Mutating a nanobody against HypA

The target is the hydrogenase maturation factor HypA from Planctomycetota: MHEAAVAENIIDAVIAQAPKKGGRVIRVVISCGQMNAVNDEAMEFAFDAAAEGTICKGAKLKIKHIPLKAKCKLCGKKFNYDLYDPCCPKCAKSDFEIGEDAPLLLEEIEFEEKR

The starting nanobody, numbered sequentially along the chain, is: QVQLVESGGGLVQAGGSLRLSCAASGRTSSISTMGWFRQAQGKEREFVATIVSSSGATYYTNSVKGRFTISRDDATNTVYLQMNSLKPEDTAIYYCAALEVPYGRPIDLTKVQYYWGQGTQVTVSS

In silico complex, binder last:
């Protein structure tokens, strides 16, 4: 997913959650897996651009990267899949099961609550 | 799926008024916001106004604040855009949009889904 499109979806989803008494958004937390990974710098840039003219202007974006879990078919070792070294860390074989990748999630929205 | 049908467009003189309607049908219970976008010839589509279904909060682009009012009739799943003090610059195709965002948090950002109407022409003559 292109970071600009992700940023638009974040802004839209945040606005859909806006309280009646509207407030500025202070912070947004997203998480992503390996297959939906975003580049932190590109994502922050796209988010800041998309936030202009909205209640999200000036909000901080936090990005959590969730590891993809794997289990070796030979020895049963559970490990984090590494795209750049795709083998079991115990037996060095490449015969493993890959679990479900984490989705791209909006986890947390912090609204300004000051009176 | 969600279907959107716009109506109320037309030709009007500067300073006049129009009221656009957008009726939503289908799986409407999952709609998070409804709103209006517009596209003038040779320009990119731009946001006009939106209303949040759960809270009733409204948001407007700056060029229409004070002139346009968005409202919703929950009983009929219909959204209205009352456009007053129209200017030639408001001439565009106006599109109704509905946004479906998964209920609850965390929200799967790949499931944020837009639905669009076919558009209605608004022409403001000087």
């Amino acid at each position: 997913m292109h970071e600009a499109a992700v940023a638009e979806n974040i802004i839209d989803a945040v606005i859909a959650q806006a309280p009646k008494k509207g407030g500025r958004v202070i912070r947004v937390v997203i998480s992503c897996g390996q297959m939906n990974a975003v580049n932190d710098e590109a994502m922050e840039f796209a988010f800041d651009a998309a936030a202009e003219g909205t209640i999200c202007k000036g909000a901080k974006l936090k990005i959590k990267h969730i590891p993809l879990k794997a289990k070796c078919k030979l020895c049963g070792k559970k490990f984090n899949y590494d795209l750049y070294d795709p083998c079991c860390p115990k037996c060095a074989k490449s015969d493993f099961e890959i679990g479900e990748d984490a989705p791209l999630l909006l986890e947390e929205i912090e609204f300004e609550e000051k009176r | 799926q969600v279907q959107l049908v716009e109506s109320g467009g037309g030709l009007v003189q500067a300073g006049g008024s129009l009221r656009l309607s957008c009726a939503a049908s289908g799986r409407t219970s999952s709609i998070s916001t409804m709103g209006w976008f517009r596209q003038a010839q040779g320009k990119e589509r731009e946001f006009v106004a939106t209303i949040v279904s759960s809270s009733g909060a409204t948001y407007y682009t700056n060029s229409v604040k004070g002139r346009f009012t968005i409202s919703r009739d929950d009983a009929t799943n219909t959204v209205y855009l009352q456009m007053n003090s129209l200017k030639p610059e408001d001439t565009a195709i106006y599109y109704c949009a509905a946004l479906e965002v998964p209920y609850g948090r965390p929200i799967d950002l790949t499931k944020v889904q837009y639905y669009w109407g076919q558009g209605t022409q608004v022409t403001v003559s000087s």

Every structure here is computed, and every statement about binding is inferred from those models rather than measured.

The first design makes two mutations in CDR3, I107F and V112I. In the starting sequence, our initial reference, I107 rests against target Q17 and L106 and shares a backbone hydrogen bond with L106, while V112 touches target N9. The pair gives a predicted loss of affinity. F107 keeps its links to L106 but trades Q17 for target A13, I112 stays on N9, and binder R105 picks up a hydrogen bond to Q17. The ring may be too bulky here, though the two mutations can't be separated.

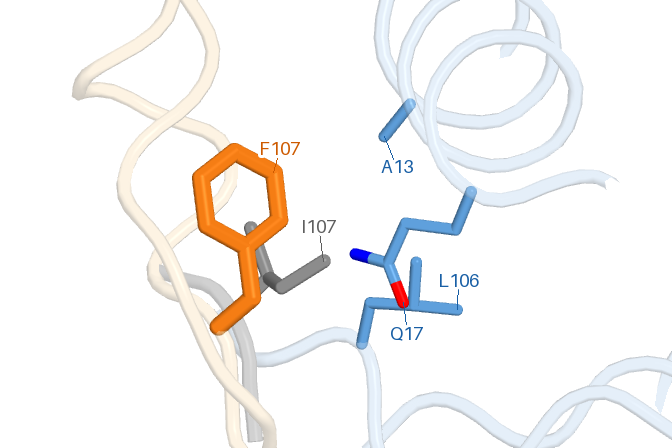
I107F beside target A13, Q17 and L106, with the old side chain gray, the new one orange and target residues blue. Only one of the repeated predictions is pictured each time, with dashes for its possible hydrogen bonds; the text follows the consensus of the predictions, so the two can differ.

Next is D108E, at a CDR3 aspartate that only grazes target P103, L104 and L105. With this mutation, affinity will probably stay put. The longer glutamate reaches P103 and L105, but it carries the same charge and the extra contact seems to be worth little. The reference is unchanged.

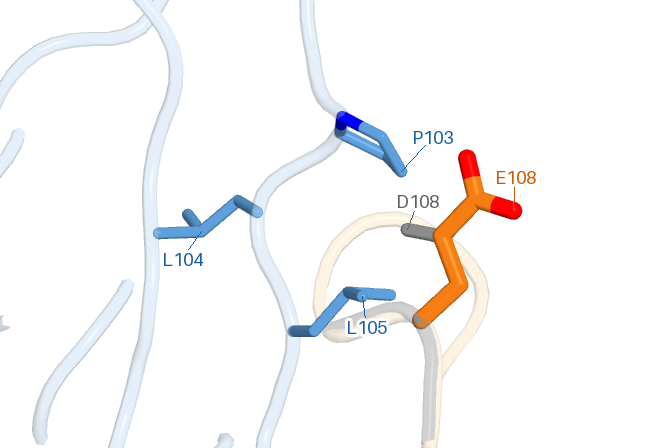
D108E with target P103, L104 and L105.

Now take Y59L together with V112I. Y59, in CDR2, lies against target I15, A18 and I55, and V112 against target N9. Here the model predicts stronger binding, and this design becomes the reference. L59 keeps I15 and I55 while letting go of A18, and I112 extends to target A13. Leucine plausibly suits a patch made of isoleucines, but neither mutation is tested alone, so the credit is shared.

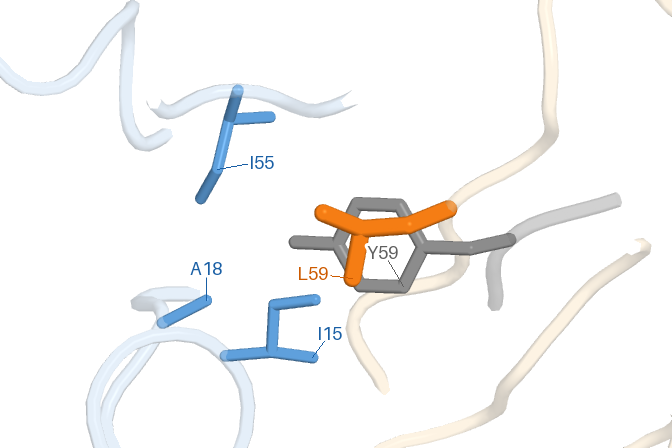
Y59L with target I15, A18 and I55.

A57E and V101K put charges in place of two small nonpolar residues. A57 in CDR2 touches target A18, and V101 in CDR3 sits on target A13 and A16. The result is a large predicted loss, and the model can no longer place the nanobody reliably. With no contacts to read, I can only infer that a long, charged side chain fits poorly against these alanines at one or both positions.

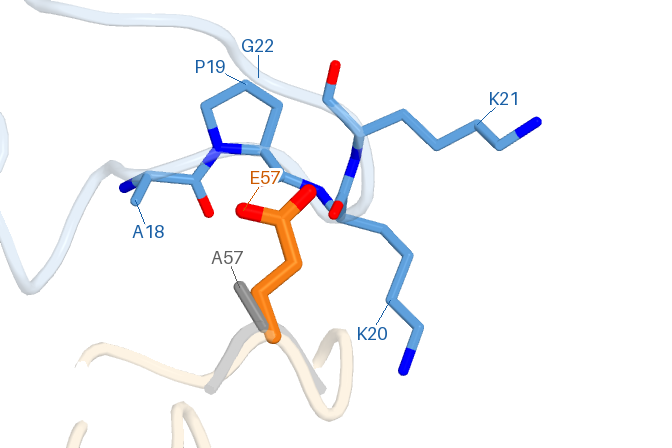
A57E laid onto the earlier design's pose, with target A18, P19, K20, K21 and G22.

I107A and D108F change neighbors in CDR3, where I107 contacts target Q17 and L106 and D108 now leans on target L105. With both in place, affinity is expected to fall sharply. No trustworthy binding mode emerges. Alanine would remove most of the nonpolar surface at 107, and phenylalanine would add bulk and remove a charge at 108. Either could unsettle this stretch of the loop.

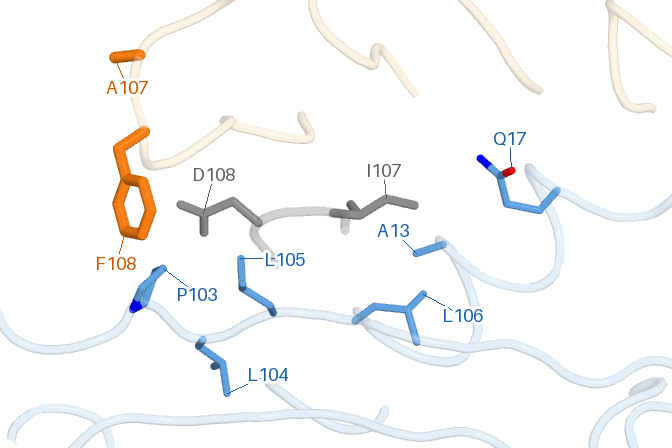
I107A and D108F laid onto the earlier design's pose, with target A13, Q17 and P103 through L106.

T33H is a single mutation in CDR1, where the threonine touches target A16. Here it lowers predicted binding by a wide margin. H33 actually reaches more of the target's helix, meeting D12, I15 and A16. Binder R105 also gains a hydrogen bond to target Q17 and I107 reaches target A13, while S55 leaves target P19. The contacts don't explain the drop, though the larger ring may be crowded in these surroundings.

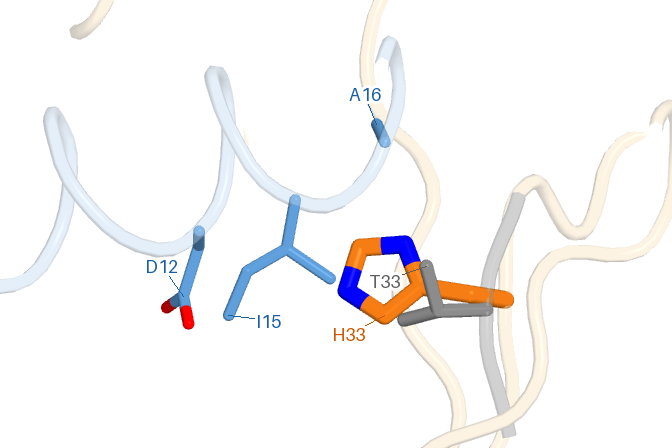
T33H with target D12, I15 and A16.

The next design combines G56N in CDR2 with P106L in CDR3. The G56 backbone hydrogen-bonds to target K20, and P106 lies over target L105 and E107. Predicted affinity comes out about level, so the reference stays. N56 only brushes K20, and the new leucine covers the same residues as the proline. Binder T110 gains target L104 as D108 loses target L105. Both positions may be tolerant, or the effects may cancel.

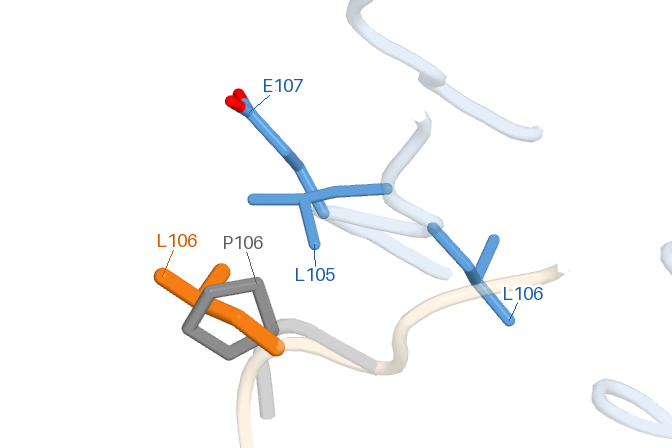
P106L with target L105, L106 and E107.

Then come T33I and T50E. T33 touches target A16, and T50 in CDR2 is just within reach of target I15. Given these mutations, affinity will probably decrease. I33 still meets A16, but E50 lands near target D12, bringing negative charges together. Binder S55 also loses its hydrogen bond to the target A18 backbone and its contact with P19, and L59 comes off target I55. Repulsion is a likely contributor, although T33I may play a part.

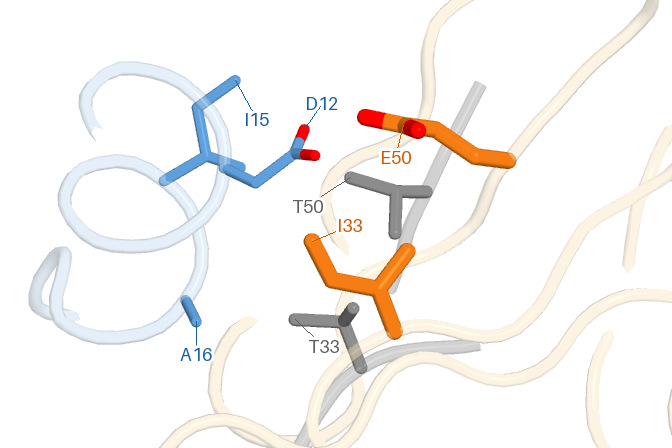
T33I and T50E with target D12, I15 and A16.

A57S adds a hydroxyl to the alanine that rests on target A18. Here the mutation weakens modelled binding. S57 forms a hydrogen bond to the backbone of target P19, but the A18 contact goes, as does the one between binder L59 and target I55. A polar group has to shed water to bind, and the new bond apparently doesn't repay that cost and the lost nonpolar contact.

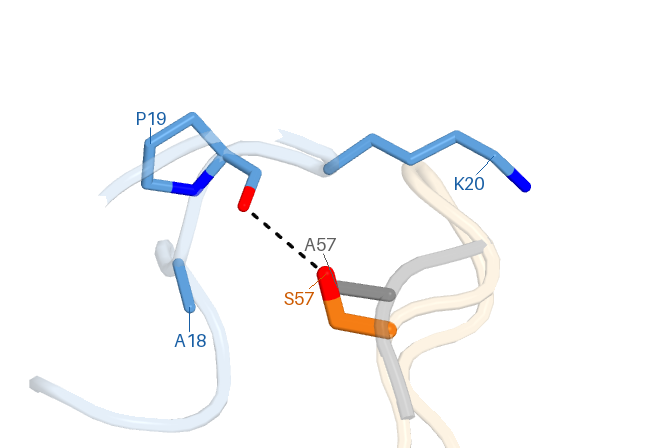
A57S with target A18, P19 and K20.

R105P replaces a CDR3 arginine that lies against target I109. This variant shows a predicted gain in affinity and becomes the reference. P105 still touches I109, while binder P106 loses target L105 and E107, so the contacts don't account for the gain. One possibility is that proline, which restricts the backbone, helps hold the loop in a shape suited to binding.

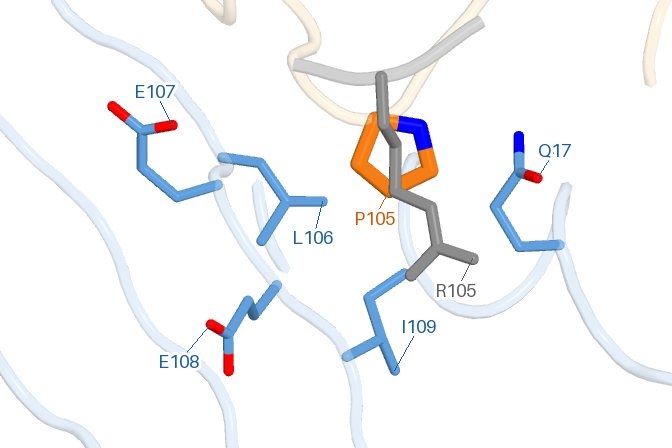
R105P with target Q17 and L106 through I109.

S32N in CDR1 and G56D in CDR2 alter the fringe of the interface, where S32 skims target A16 and G56 now only skims target K20. With this pair, affinity is expected to drop. N32 remains marginal, and D56 settles against K20. An acid beside a lysine looks attractive, but exposed charge pairs are often worth little, and losing glycine's flexibility may strain the turn. I can't assign the loss to either mutation.

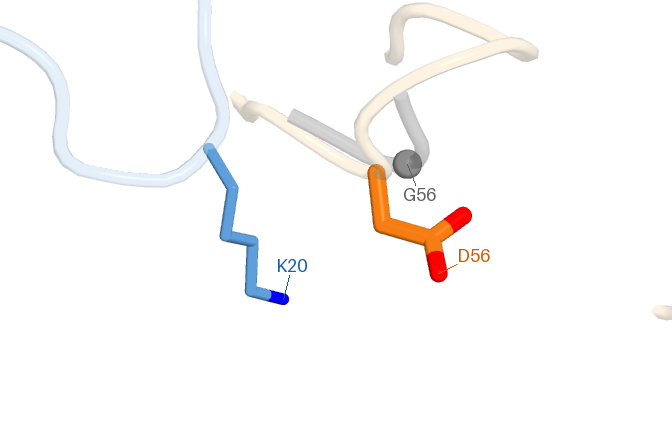
G56D with target K20.

T33H returns, this time with L99T in CDR3. T33 touches target A16, and L99 touches target D12. Here the combination raises predicted binding and becomes the reference. H33 contacts D12, I15 and A16 as it did before, but now also hydrogen-bonds to D12, and T99 stays against that aspartate. Binder V52 gains target I15 and the G104 backbone bonds to target Q17, while P105 leaves target I109 and I107 leaves Q17. The smaller, polar threonine may give histidine room to orient toward D12. However, R105P has also arrived since T33H was tried alone, so L99T isn't the only possible explanation.

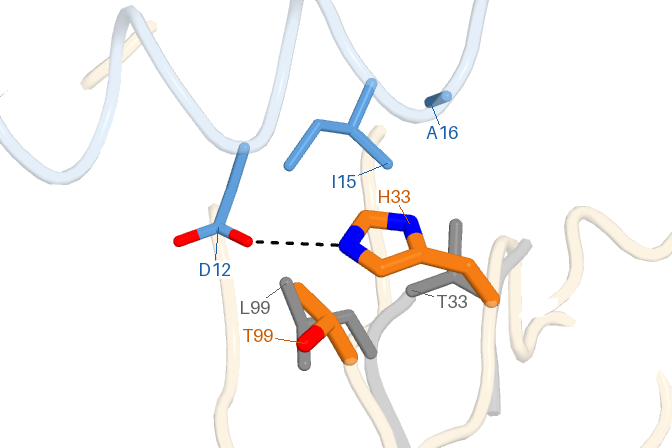
T33H and L99T with target D12, I15 and A16.

Y114P removes a CDR3 tyrosine that lies against target D12 and hydrogen-bonds to both it and target N9. Predicted affinity is roughly unchanged, and the reference keeps its tyrosine. P114 makes no lasting contact with the target, while binder S32 gains target A16. Those hydrogen bonds seem to add little on balance, perhaps because water can replace them.

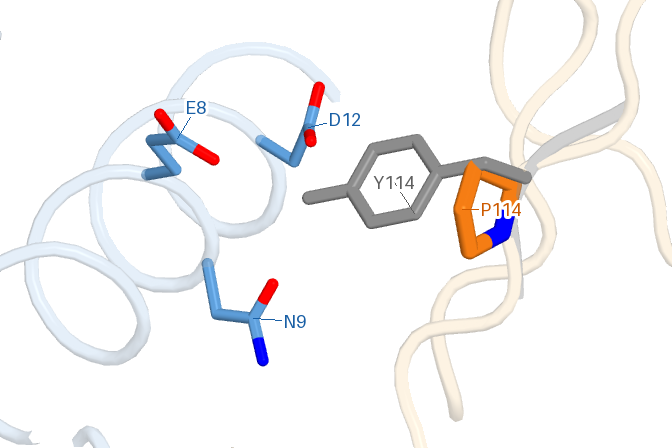
Y114P with target E8, N9 and D12.

Consider H33I with L109Q. H33 hydrogen-bonds to target D12 and also touches I15 and A16. L109, in CDR3, nestles among target N9, I10, L104, L105 and L106, with backbone hydrogen bonds to N9 and L104. After these mutations, affinity will probably fall steeply. The model finds no dependable arrangement for the complex. A polar glutamine in that largely hydrophobic pocket is a likely problem, but isoleucine also gives up the bond to D12, so both are suspect.

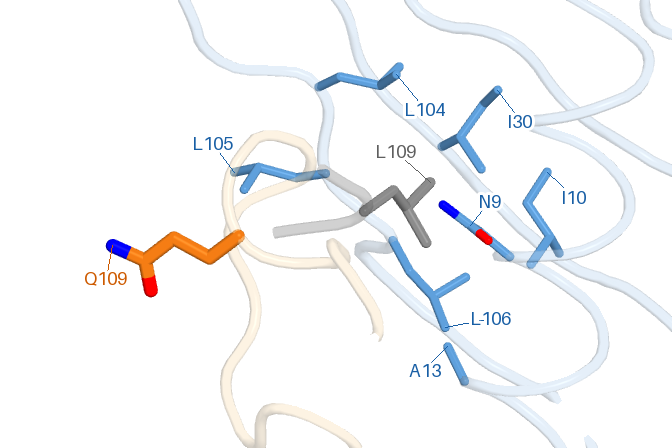
L109Q laid onto the earlier design's pose, with target N9, I10, A13, I30, L104, L105 and L106.

Another design pairs H33L with V52Y. H33 has its hydrogen bond to target D12, and both it and V52 in CDR2 lie against target I15 and A16. Here predicted binding weakens greatly. L33 keeps only D12, without the hydrogen bond, and Y52 keeps only I15. Binder S55 and A57 lose target A18, and L59 loses I15. New hydrogen bonds from S54 to the target A16 and A18 backbone, and from the P102 backbone to target Q17, don't compensate. The tyrosine may be pushing CDR2 out of position, with the loss of histidine adding to the cost.

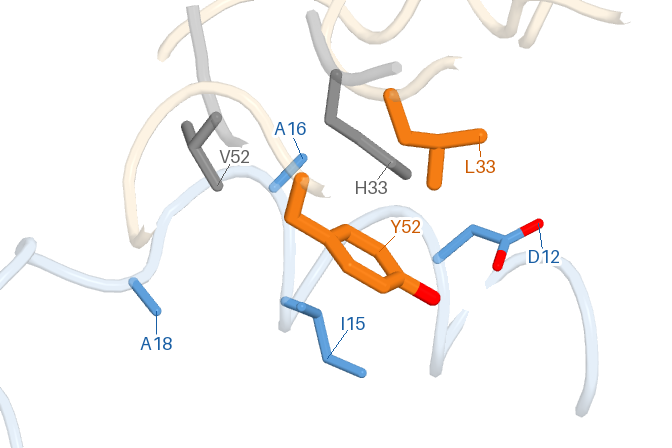
V52Y and H33L with target D12, I15, A16 and A18.

The best design overall carries T33H, Y59L, L99T, R105P and V112I. It is predicted to bind far better than the start, with a confidently modelled interface: QVQLVESGGGLVQAGGSLRLSCAASGRTSSISHMGWFRQAQGKEREFVATIVSSSGATLYTNSVKGRFTISRDDATNTVYLQMNSLKPEDTAIYYCAATEVPYGPPIDLTKIQYYWGQGTQVTVSS

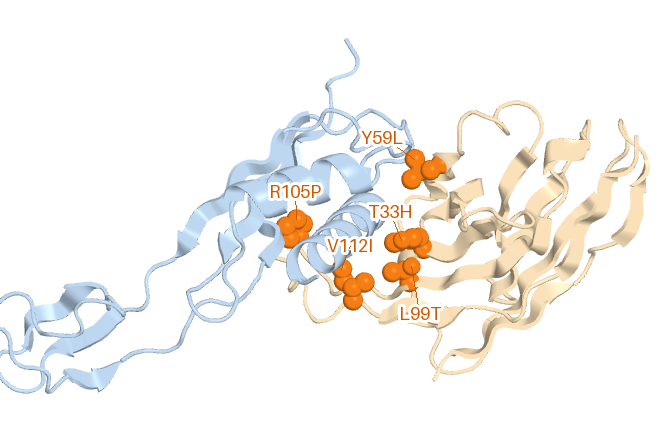
The final complex, with the target pale blue, the binder pale orange and the side chains that differ from the start shown as orange spheres.

For this target, the predictions favor a binder that covers the helix from N9 to Q17 and the neighboring stretch from L104 to L106. Binder I107 and L109 appear to anchor that arrangement with aliphatic side chains and backbone hydrogen bonds, although both were only mutated alongside other positions. Over the target's A13, I15, A16, A18 and I55, the models favor small or medium nonpolar residues: V52, A57, L59, V101 and I112. They also favor proline at binder position 105, and histidine at 33 facing target D12, but the histidine only in the design that also has T99 and P105.

There seems to be some freedom at binder positions 106 and 114, and either acid serves at 108. The predictions argue for caution with an acid near target D12, polar or charged groups at binder 57, 101 and 109, and large rings at 52 and 107. They also give no reason to chase an extra hydrogen bond at the expense of a snug nonpolar fit.